Designing a minibinder for a Pseudomonas lytic transglycosylase domain

The binder covers a patch of helices and neighboring loops on a lytic transglycosylase domain-containing protein from Pseudomonas. The patch mixes hydrophobic and aromatic side chains with polar and charged ones, and the 65-residue binder lays two helices across it. All structures and binding effects here come from computer modelling, with nothing measured.

Target sequence: MDLLTLVMVCAPFASSNTMMAVLQHESGGNPWALGVNGAHKFQKPTDYASAVLEARRLIGKGASVDMGLMQINSRTMVNLGLTVEQVYDPCSNVYAGGVVLTRNYVRASEKFTDPQSALLAALSAYNTGNFQSGIKNGYVGFVLRQASKSTR

Starting binder sequence: GLREAAAKIIADIEEQIEEQLRDGKITPEQAREKFRKLREIAIRFNKGDSRKVLLELEKFAEELE

Here is the predicted structure of the unmutated complex.
Amino acid sequence: MDLLTLVMVCAPFASSNTMMAVLQHESGGNPWALGVNGAHKFQKPTDYASAVLEARRLIGKGASVDMGLMQINSRTMVNLGLTVEQVYDPCSNVYAGGVVLTRNYVRASEKFTDPQSALLAALSAYNTGNFQSGIKNGYVGFVLRQASKSTR
Amino acid sequence: GLREAAAKIIADIEEQIEEQLRDGKITPEQAREKFRKLREIAIRFNKGDSRKVLLELEKFAEELE
Repeated sequence: MDLLTLVMVCAPFASSNTMMAVLQHESGGNPWALGVNGAHKFQKPTDYASAVLEARRLIGKGASVDMGLMQINSRTMVNLGLTVEQVYDPCSNVYAGGVVLTRNYVRASEKFTDPQSALLAALSAYNTGNFQSGIKNGYVGFVLRQASKSTR
Repeated sequence: GLREAAAKIIADIEEQIEEQLRDGKITPEQAREKFRKLREIAIRFNKGDSRKVLLELEKFAEELE
């Protein structure tokens, strides 16, 4: 199943163009991606089993980690009732990212009546947890660049 | 539109389950089951009658109260 089909099947409530842009920026399409927030050494995973084991090890040490296609954070995993195994399932990962982005957009729309402004804020919050910092740090600009490549 | 309505209800349900878990009103296992139910409904949005899915989401939200 290609990534666009995965997004359309597993997060049908979210814009597929936006989801694909975020996915490409976050992991480059690598379902085993592992990011660590802070000064923890780790081994870059090469498959499902190594990704789950390394992420579990880091979480067990109290690290904040980002996992898989949509770079789902370990706190988001807990908040959505997922296990590390589920987060590294590509469909579950995309679903979780879709929920986060959707919640961000819904809440941004309460503050910004302009749909484009709400989208920029939602993307900012996906990266930074707030509606401004992801615009200022360049994250939103990079995601929008990915979106224009997809619509080419 | 129907997608925007569904998105709002999904966001509201997700936040309500998180709040119930944070407040100790449900166990982690109960929260996982509720999130699983939400996922099962939400992933069907484009597979058929989107109005039927929206009604299922609304009913689920009412049951959480």

Every mutation is in the binder. Each mutant is compared with the parent sequence, meaning the best design up to that point.

What happens with Asp12 to Glu and Ala42 to Trp? The mutant ranks far lower, and the model cannot place it reliably. Asp12 has no lasting target contact, whereas Ala42, in the second helix, rests against target Phe13. Tryptophan may be too bulky there, though the two mutations cannot be judged separately.

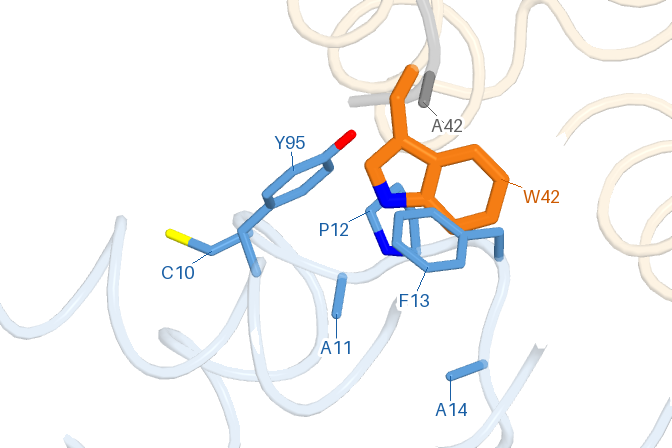
Ala42 to Trp, overlaid on the parent's pose near target Pro12 and Phe13, with the old side chain gray, the new one orange and target residues blue. The close-ups each come from a single predicted structure, whose polar contacts are dashed; the description keeps to bonds found in a majority of the models.

How do Ile10 to Phe and Arg39 to His fare? The predicted effect is strongly negative, with no dependable binding arrangement. In the parent, Ile10 leans on target Phe13, while Arg39 hydrogen-bonds to target Ser92 and lies against Tyr95. Rigid rings may fit these places poorly.

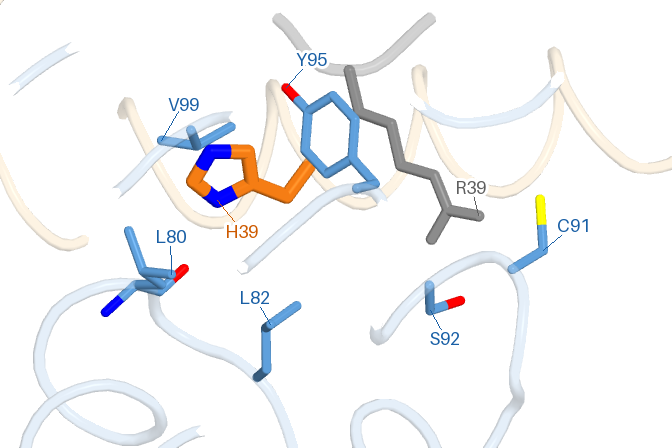
Arg39 to His, with target Cys91, Ser92 and Tyr95.

What about Glu14 to Ile with Phe35 to Leu? Predicted affinity is much lower, and the complex is uncertain. Glu14 meets target Leu80 and Val99 and forms a salt bridge with Arg103; Phe35 covers target Asn79 and Leu80. The pair removes both a polar partner for that arginine and a broad ring.

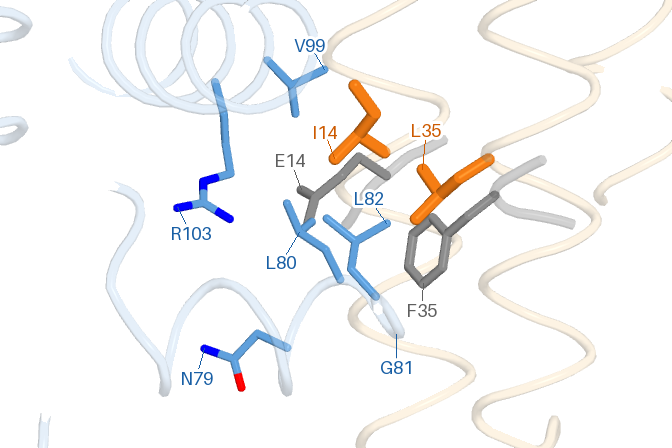
Glu14 to Ile and Phe35 to Leu, with target Asn79, Leu80, Val99 and Arg103.

Where do Arg3 to Tyr and Arg39 to Leu leave the design? They are heavily disfavored by the calculation, which finds no convincing fit. Arg3, early in the first helix, ordinarily touches target Phe13 and hydrogen-bonds to the backbone of Pro12. Tyrosine and leucine both lack arginine's flexible reach, which may matter at either site.

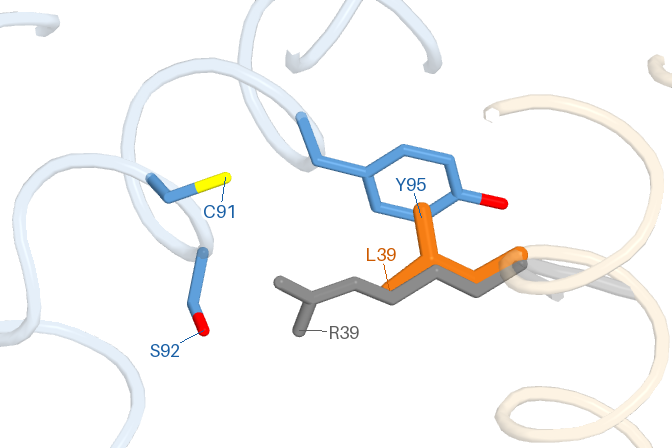
Arg39 to Leu, overlaid on the parent's pose beside target Cys91, Ser92 and Tyr95.

And Arg3 to Phe with Arg39 to Trp? This pair is predicted to diminish binding sharply, again without a trustworthy structure. Both arginines lie against aromatic target residues, Phe13 and Tyr95, but an aromatic neighbor does not guarantee room for another ring.

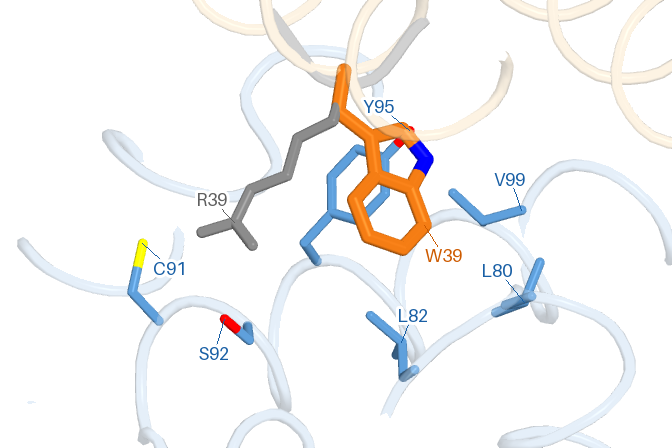
Arg39 to Trp, overlaid on the parent's pose near target Leu82, Ser92 and Tyr95.

What follows from Arg3 to Gly and Asp12 to Pro? The mutant ranks far lower and has no well-defined placement. Glycine strips away the side chain that meets target Phe13. Position 12 lacks a steady contact, but proline has no backbone NH and could disrupt the first helix.

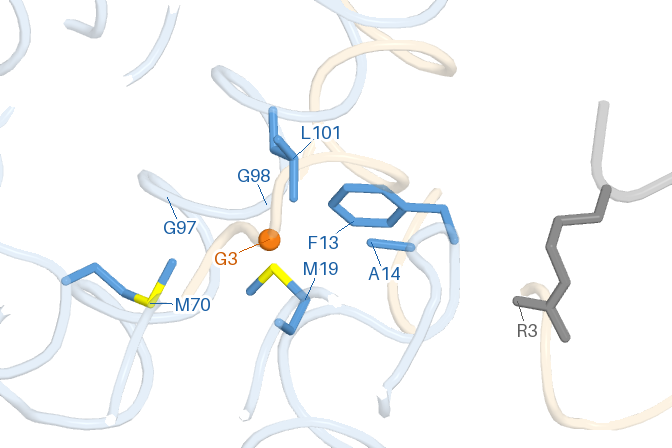
Arg3 to Gly, overlaid on the parent's pose near target Phe13 and Ala14.

How does Glu18 to Asp combine with Phe35 to Leu? Predicted affinity falls steeply. Glu18, in the first helix, touches target Asn79 and forms a salt bridge with Arg103, which the shorter aspartate only grazes. Leu35 keeps target Leu80 but loses Asn79, and Arg3 loses its hydrogen bond to target Pro12. Both replacements seem to reach too little of the surface.

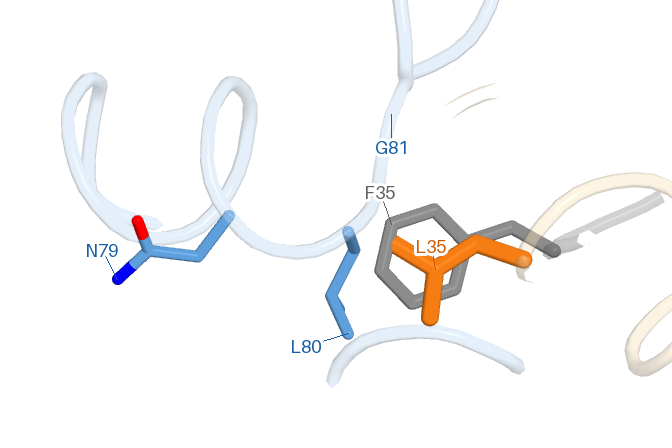
Phe35 to Leu, with target Asn79, Leu80 and Gly81.

What do Ile43 to Met and Asn46 to Phe do? Their predicted effect is severely negative, leaving the binder's position unresolved. Ile43 only brushes target Val9, Cys10, Pro12 and Tyr95, while Asn46, in a loop, sits against target Pro12. Crowding at this edge is possible, but the contacts do not settle the cause.

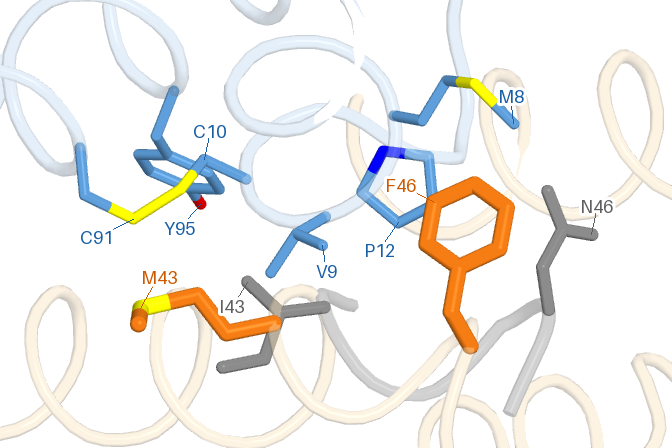
Ile43 to Met and Asn46 to Phe, with target Val9, Cys10, Pro12 and Tyr95.

What comes of Glu14 to Ser and Arg36 to Met? The mutant ranks far higher and becomes the parent sequence, carrying both mutations forward. Ser14 gives up glutamate's salt bridge and its contacts with target Leu80 and Val99, but touches and hydrogen-bonds to target Arg103. Met36 skims target Gln86, where Arg36 had no steady contact.

Elsewhere, Arg32 gains a hydrogen bond to target Gln86, and Arg39 a backbone hydrogen bond to target Tyr95. Arg3 shifts its bond from the target's Pro12 backbone to that of Ala14, and Asn46 slips off target Pro12. A small polar residue at 14 may let the helices settle better, although neither mutation is tested alone.

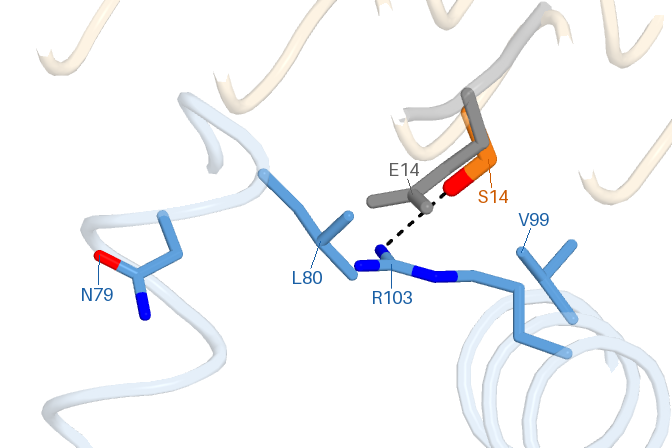
Glu14 to Ser, with target Leu80, Val99 and Arg103.

How does this parent respond to Glu18 to His and Ala42 to Met? The calculation strongly disfavors them and yields no reliable complex. Histidine cannot supply the negative charge that pairs with target Arg103, and methionine may crowd target Phe13, where alanine fits.

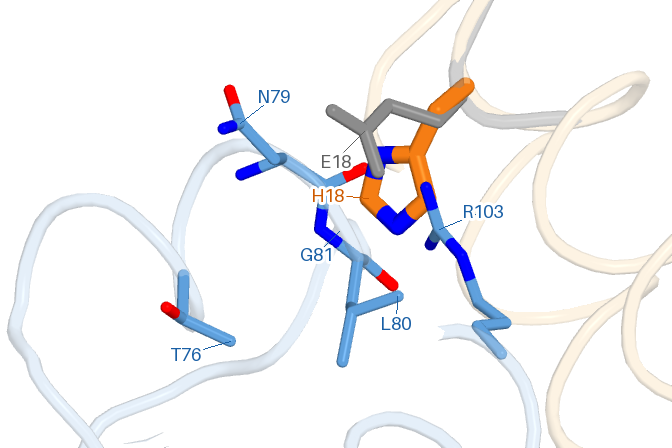
Glu18 to His, overlaid on the parent's pose beside target Asn79 and Arg103.

What about Glu18 to Met with Ala31 to Ser? Predicted affinity is far lower, and the docking is uncertain. Ala31 makes only glancing contact with target Gly81. Methionine has roughly glutamate's length without its charge, so losing the salt bridge to target Arg103 is a plausible cause.

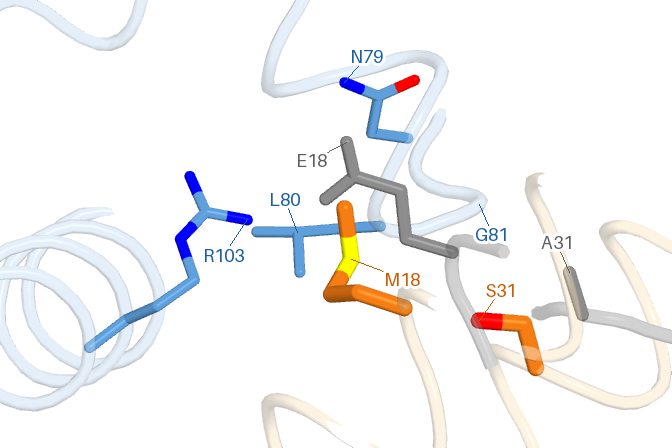
Glu18 to Met and Ala31 to Ser, with target Asn79, Gly81 and Arg103.

What is the effect of Ile43 to Tyr and Phe45 to Asn? They are predicted to diminish binding greatly. Tyr43 extends isoleucine's contact with target Cys10 to Val9 and Pro12, but Asn45 hardly reaches target Pro12, which phenylalanine covers. The added contacts may not repay the loss of a ring against proline.

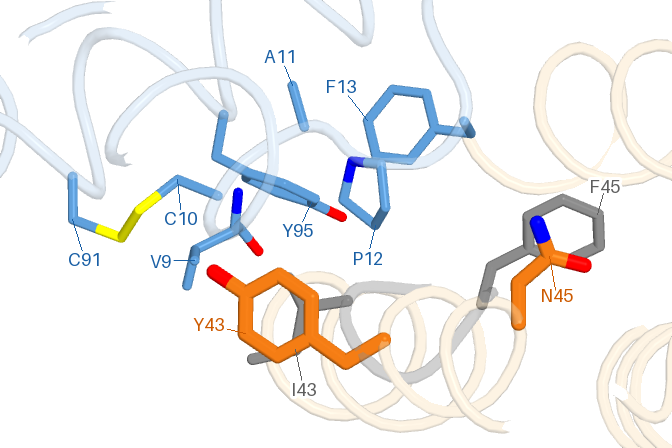
Ile43 to Tyr and Phe45 to Asn, with target Val9, Cys10 and Pro12.

Where do Arg3 to Glu and Ile10 to Thr rank? They rank far below the parent. Glu3 loses the hydrogen bond to the target's Ala14 backbone and finds no lasting partner. The more polar Thr10 scarcely meets target Phe13, and Phe45 leaves target Pro12. Together these suggest a loosened hold on that target loop.

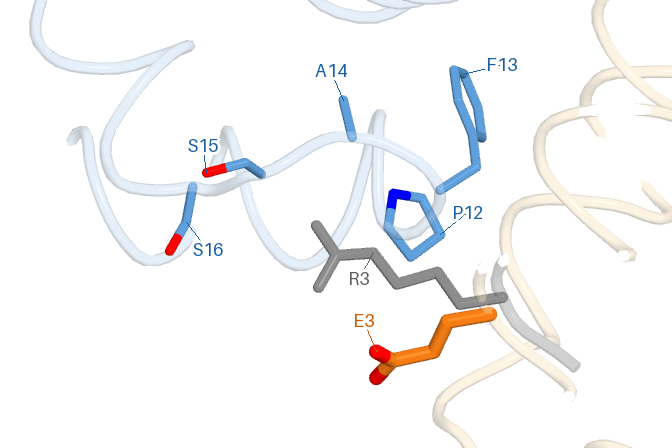
Arg3 to Glu, with target Pro12, Phe13 and Ala14.

How do Glu18 to Ala and Arg32 to Lys turn out? The predicted effect is strongly negative, with no credible bound structure. Alanine removes the salt bridge to target Arg103. Lysine keeps the charge of Arg32, but may not reproduce its packing and hydrogen bond with target Gln86.

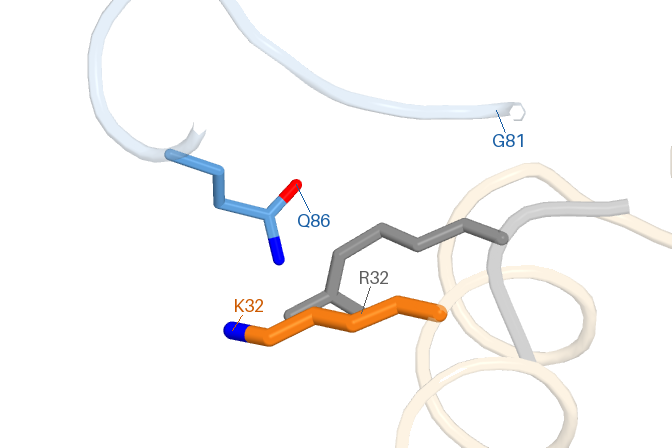
Arg32 to Lys, with target Gly81 and Gln86.

What happens with Ala7 to Gly and Arg39 to Met? They are predicted to boost binding, and both pass into the new parent sequence. Gly7, like alanine, just brushes target Thr102 and Val106. Met39 trades the hydrogen bond to target Ser92 for packing against Cys91 and Ser92, while keeping its contact and backbone hydrogen bond with target Tyr95. An unbranched, flexible chain may suit this spot better than the rings and leucine tried earlier, though Gly7 could contribute too.

Ala11 also gains target Thr102, and Arg32 gains target Leu82 and Thr83. In exchange, Arg3 and Arg32 lose their hydrogen bonds to target Ala14 and Gln86, and Ser14 no longer packs against target Arg103.

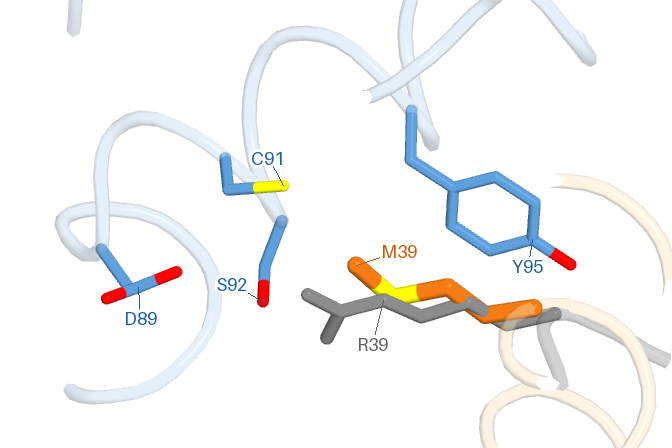
Arg39 to Met, with target Cys91, Ser92 and Tyr95.

What do Glu18 to Met and Asn46 to His do on this background? The mutant ranks much lower and cannot be positioned with confidence. Histidine puts a ring where Asn46, in this parent, again meets target Pro12. The recurring feature, however, is loss of the acid facing target Arg103.

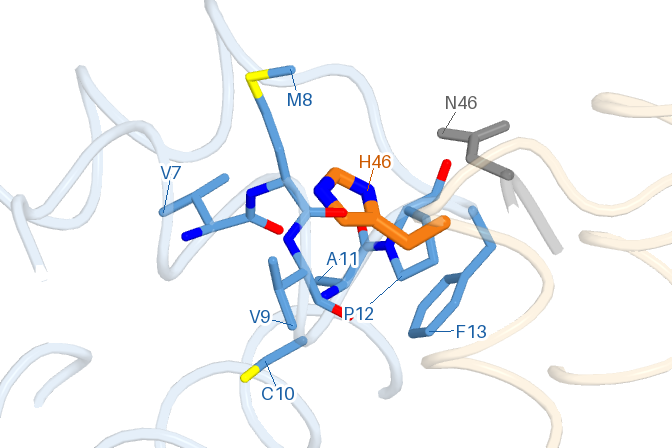
Asn46 to His, overlaid on the parent's pose near target Cys10 and Pro12.

And Arg3 to Met with Glu18 to Asp? Predicted affinity is lower, though less drastically. Met3 still touches target Phe13, and Asp18 retains both target Asn79 and the Arg103 salt bridge. Asn46 gains a hydrogen bond to the target's Pro12 backbone, but Glu15 loses its salt bridge to target Arg107, Arg32 leaves target Leu82, and Met39 leaves target Ser92. The shorter acid may pull the binder slightly out of register.

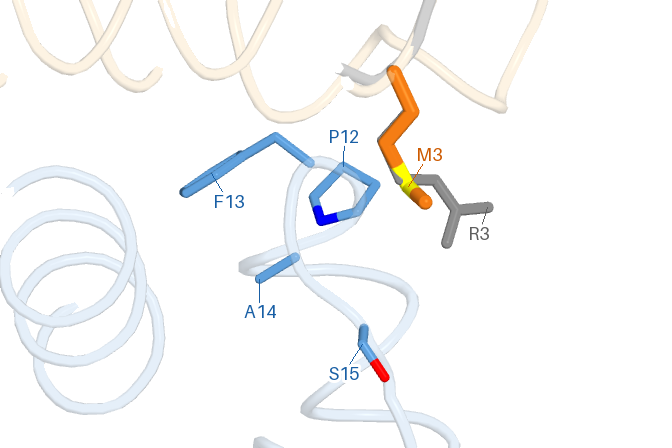
Arg3 to Met, with target Pro12, Phe13 and Ala14.

How do Arg3 to Gln and Ile10 to Val compare? The predicted effect is about neutral, so the parent stays. Both residues maintain contact with target Phe13, and Gln3 adds hydrogen bonds to the target backbone at Pro12 and Ala14, while Ala11 loses target Val106. Positive charge at position 3 thus appears dispensable.

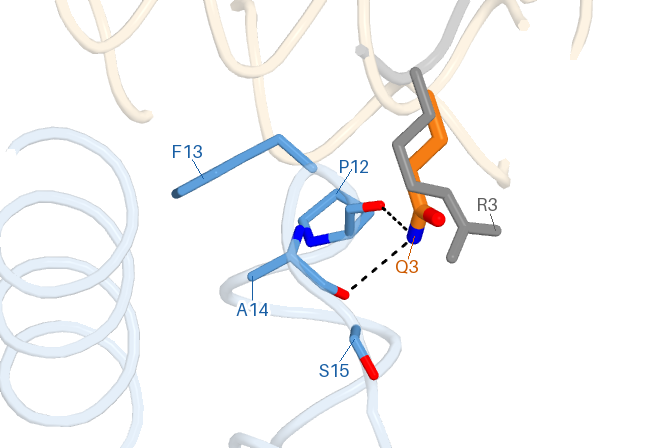
Arg3 to Gln, with target Pro12, Phe13 and Ala14.

What results from Leu38 to Tyr and Met39 to Ala? The pair is heavily disfavored by the calculation. Tyr38 presses against target Tyr95, which leucine only skims, but Ala39 keeps just that tyrosine, losing the backbone hydrogen bond and target Cys91 and Ser92. Ser14 regains packing on target Arg103, while Ala11 loses target Thr102, Arg32 loses target Gly81, and Glu15 loses its salt bridge to target Arg103. Alanine may be too short, or the new ring may displace the helix.

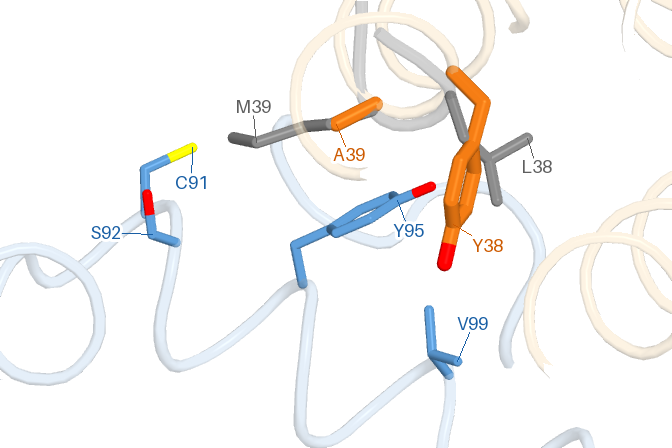
Leu38 to Tyr and Met39 to Ala, with target Cys91, Ser92, Tyr95 and Val99.

The best design overall carries Ala7 to Gly, Glu14 to Ser, Arg36 to Met and Arg39 to Met. It ranks far higher than the start, with a confidently predicted interface.

Final binder sequence: GLREAAGKIIADISEQIEEQLRDGKITPEQAREKFMKLMEIAIRFNKGDSRKVLLELEKFAEELE

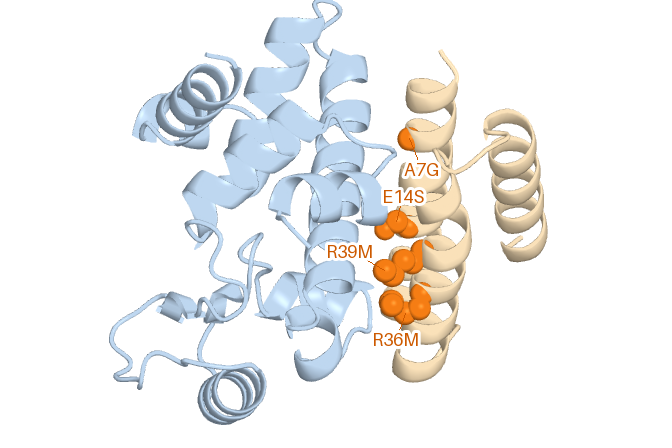
The final complex, with the target pale blue, the binder pale orange and the side chains that differ from the start as orange spheres.

What does this target want from a binder? Since all mutations come in pairs, single-position preferences are inferences. Around target Arg103, the predictions favor a small polar Ser14 and acids at binder positions 15 and 18, with Glu15 also reaching target Arg107. Every mutant replacing Glu18 ranks lower, even with aspartate. Binder Ala11 fits against target Thr102, Arg103 and Val106 nearby.

In the middle, they favor binder Phe35 spanning target Leu80, Leu82, Tyr95, Ala96 and Val99, Met39 along target Cys91, Ser92 and Tyr95, and Arg32 beside the target's Gly81 to Gln86 stretch. Around target Cys10, Pro12 and Phe13, they favor binder Arg or Gln at 3, Ile or Val at 10, a small Ala42, and Ile43, Phe45 and Asn46.

The predictions argue against removing the acid at 18, shrinking Phe35 or Phe45, putting rings, leucine or alanine at 39, adding bulk at 42 or 46, and placing proline within the first helix.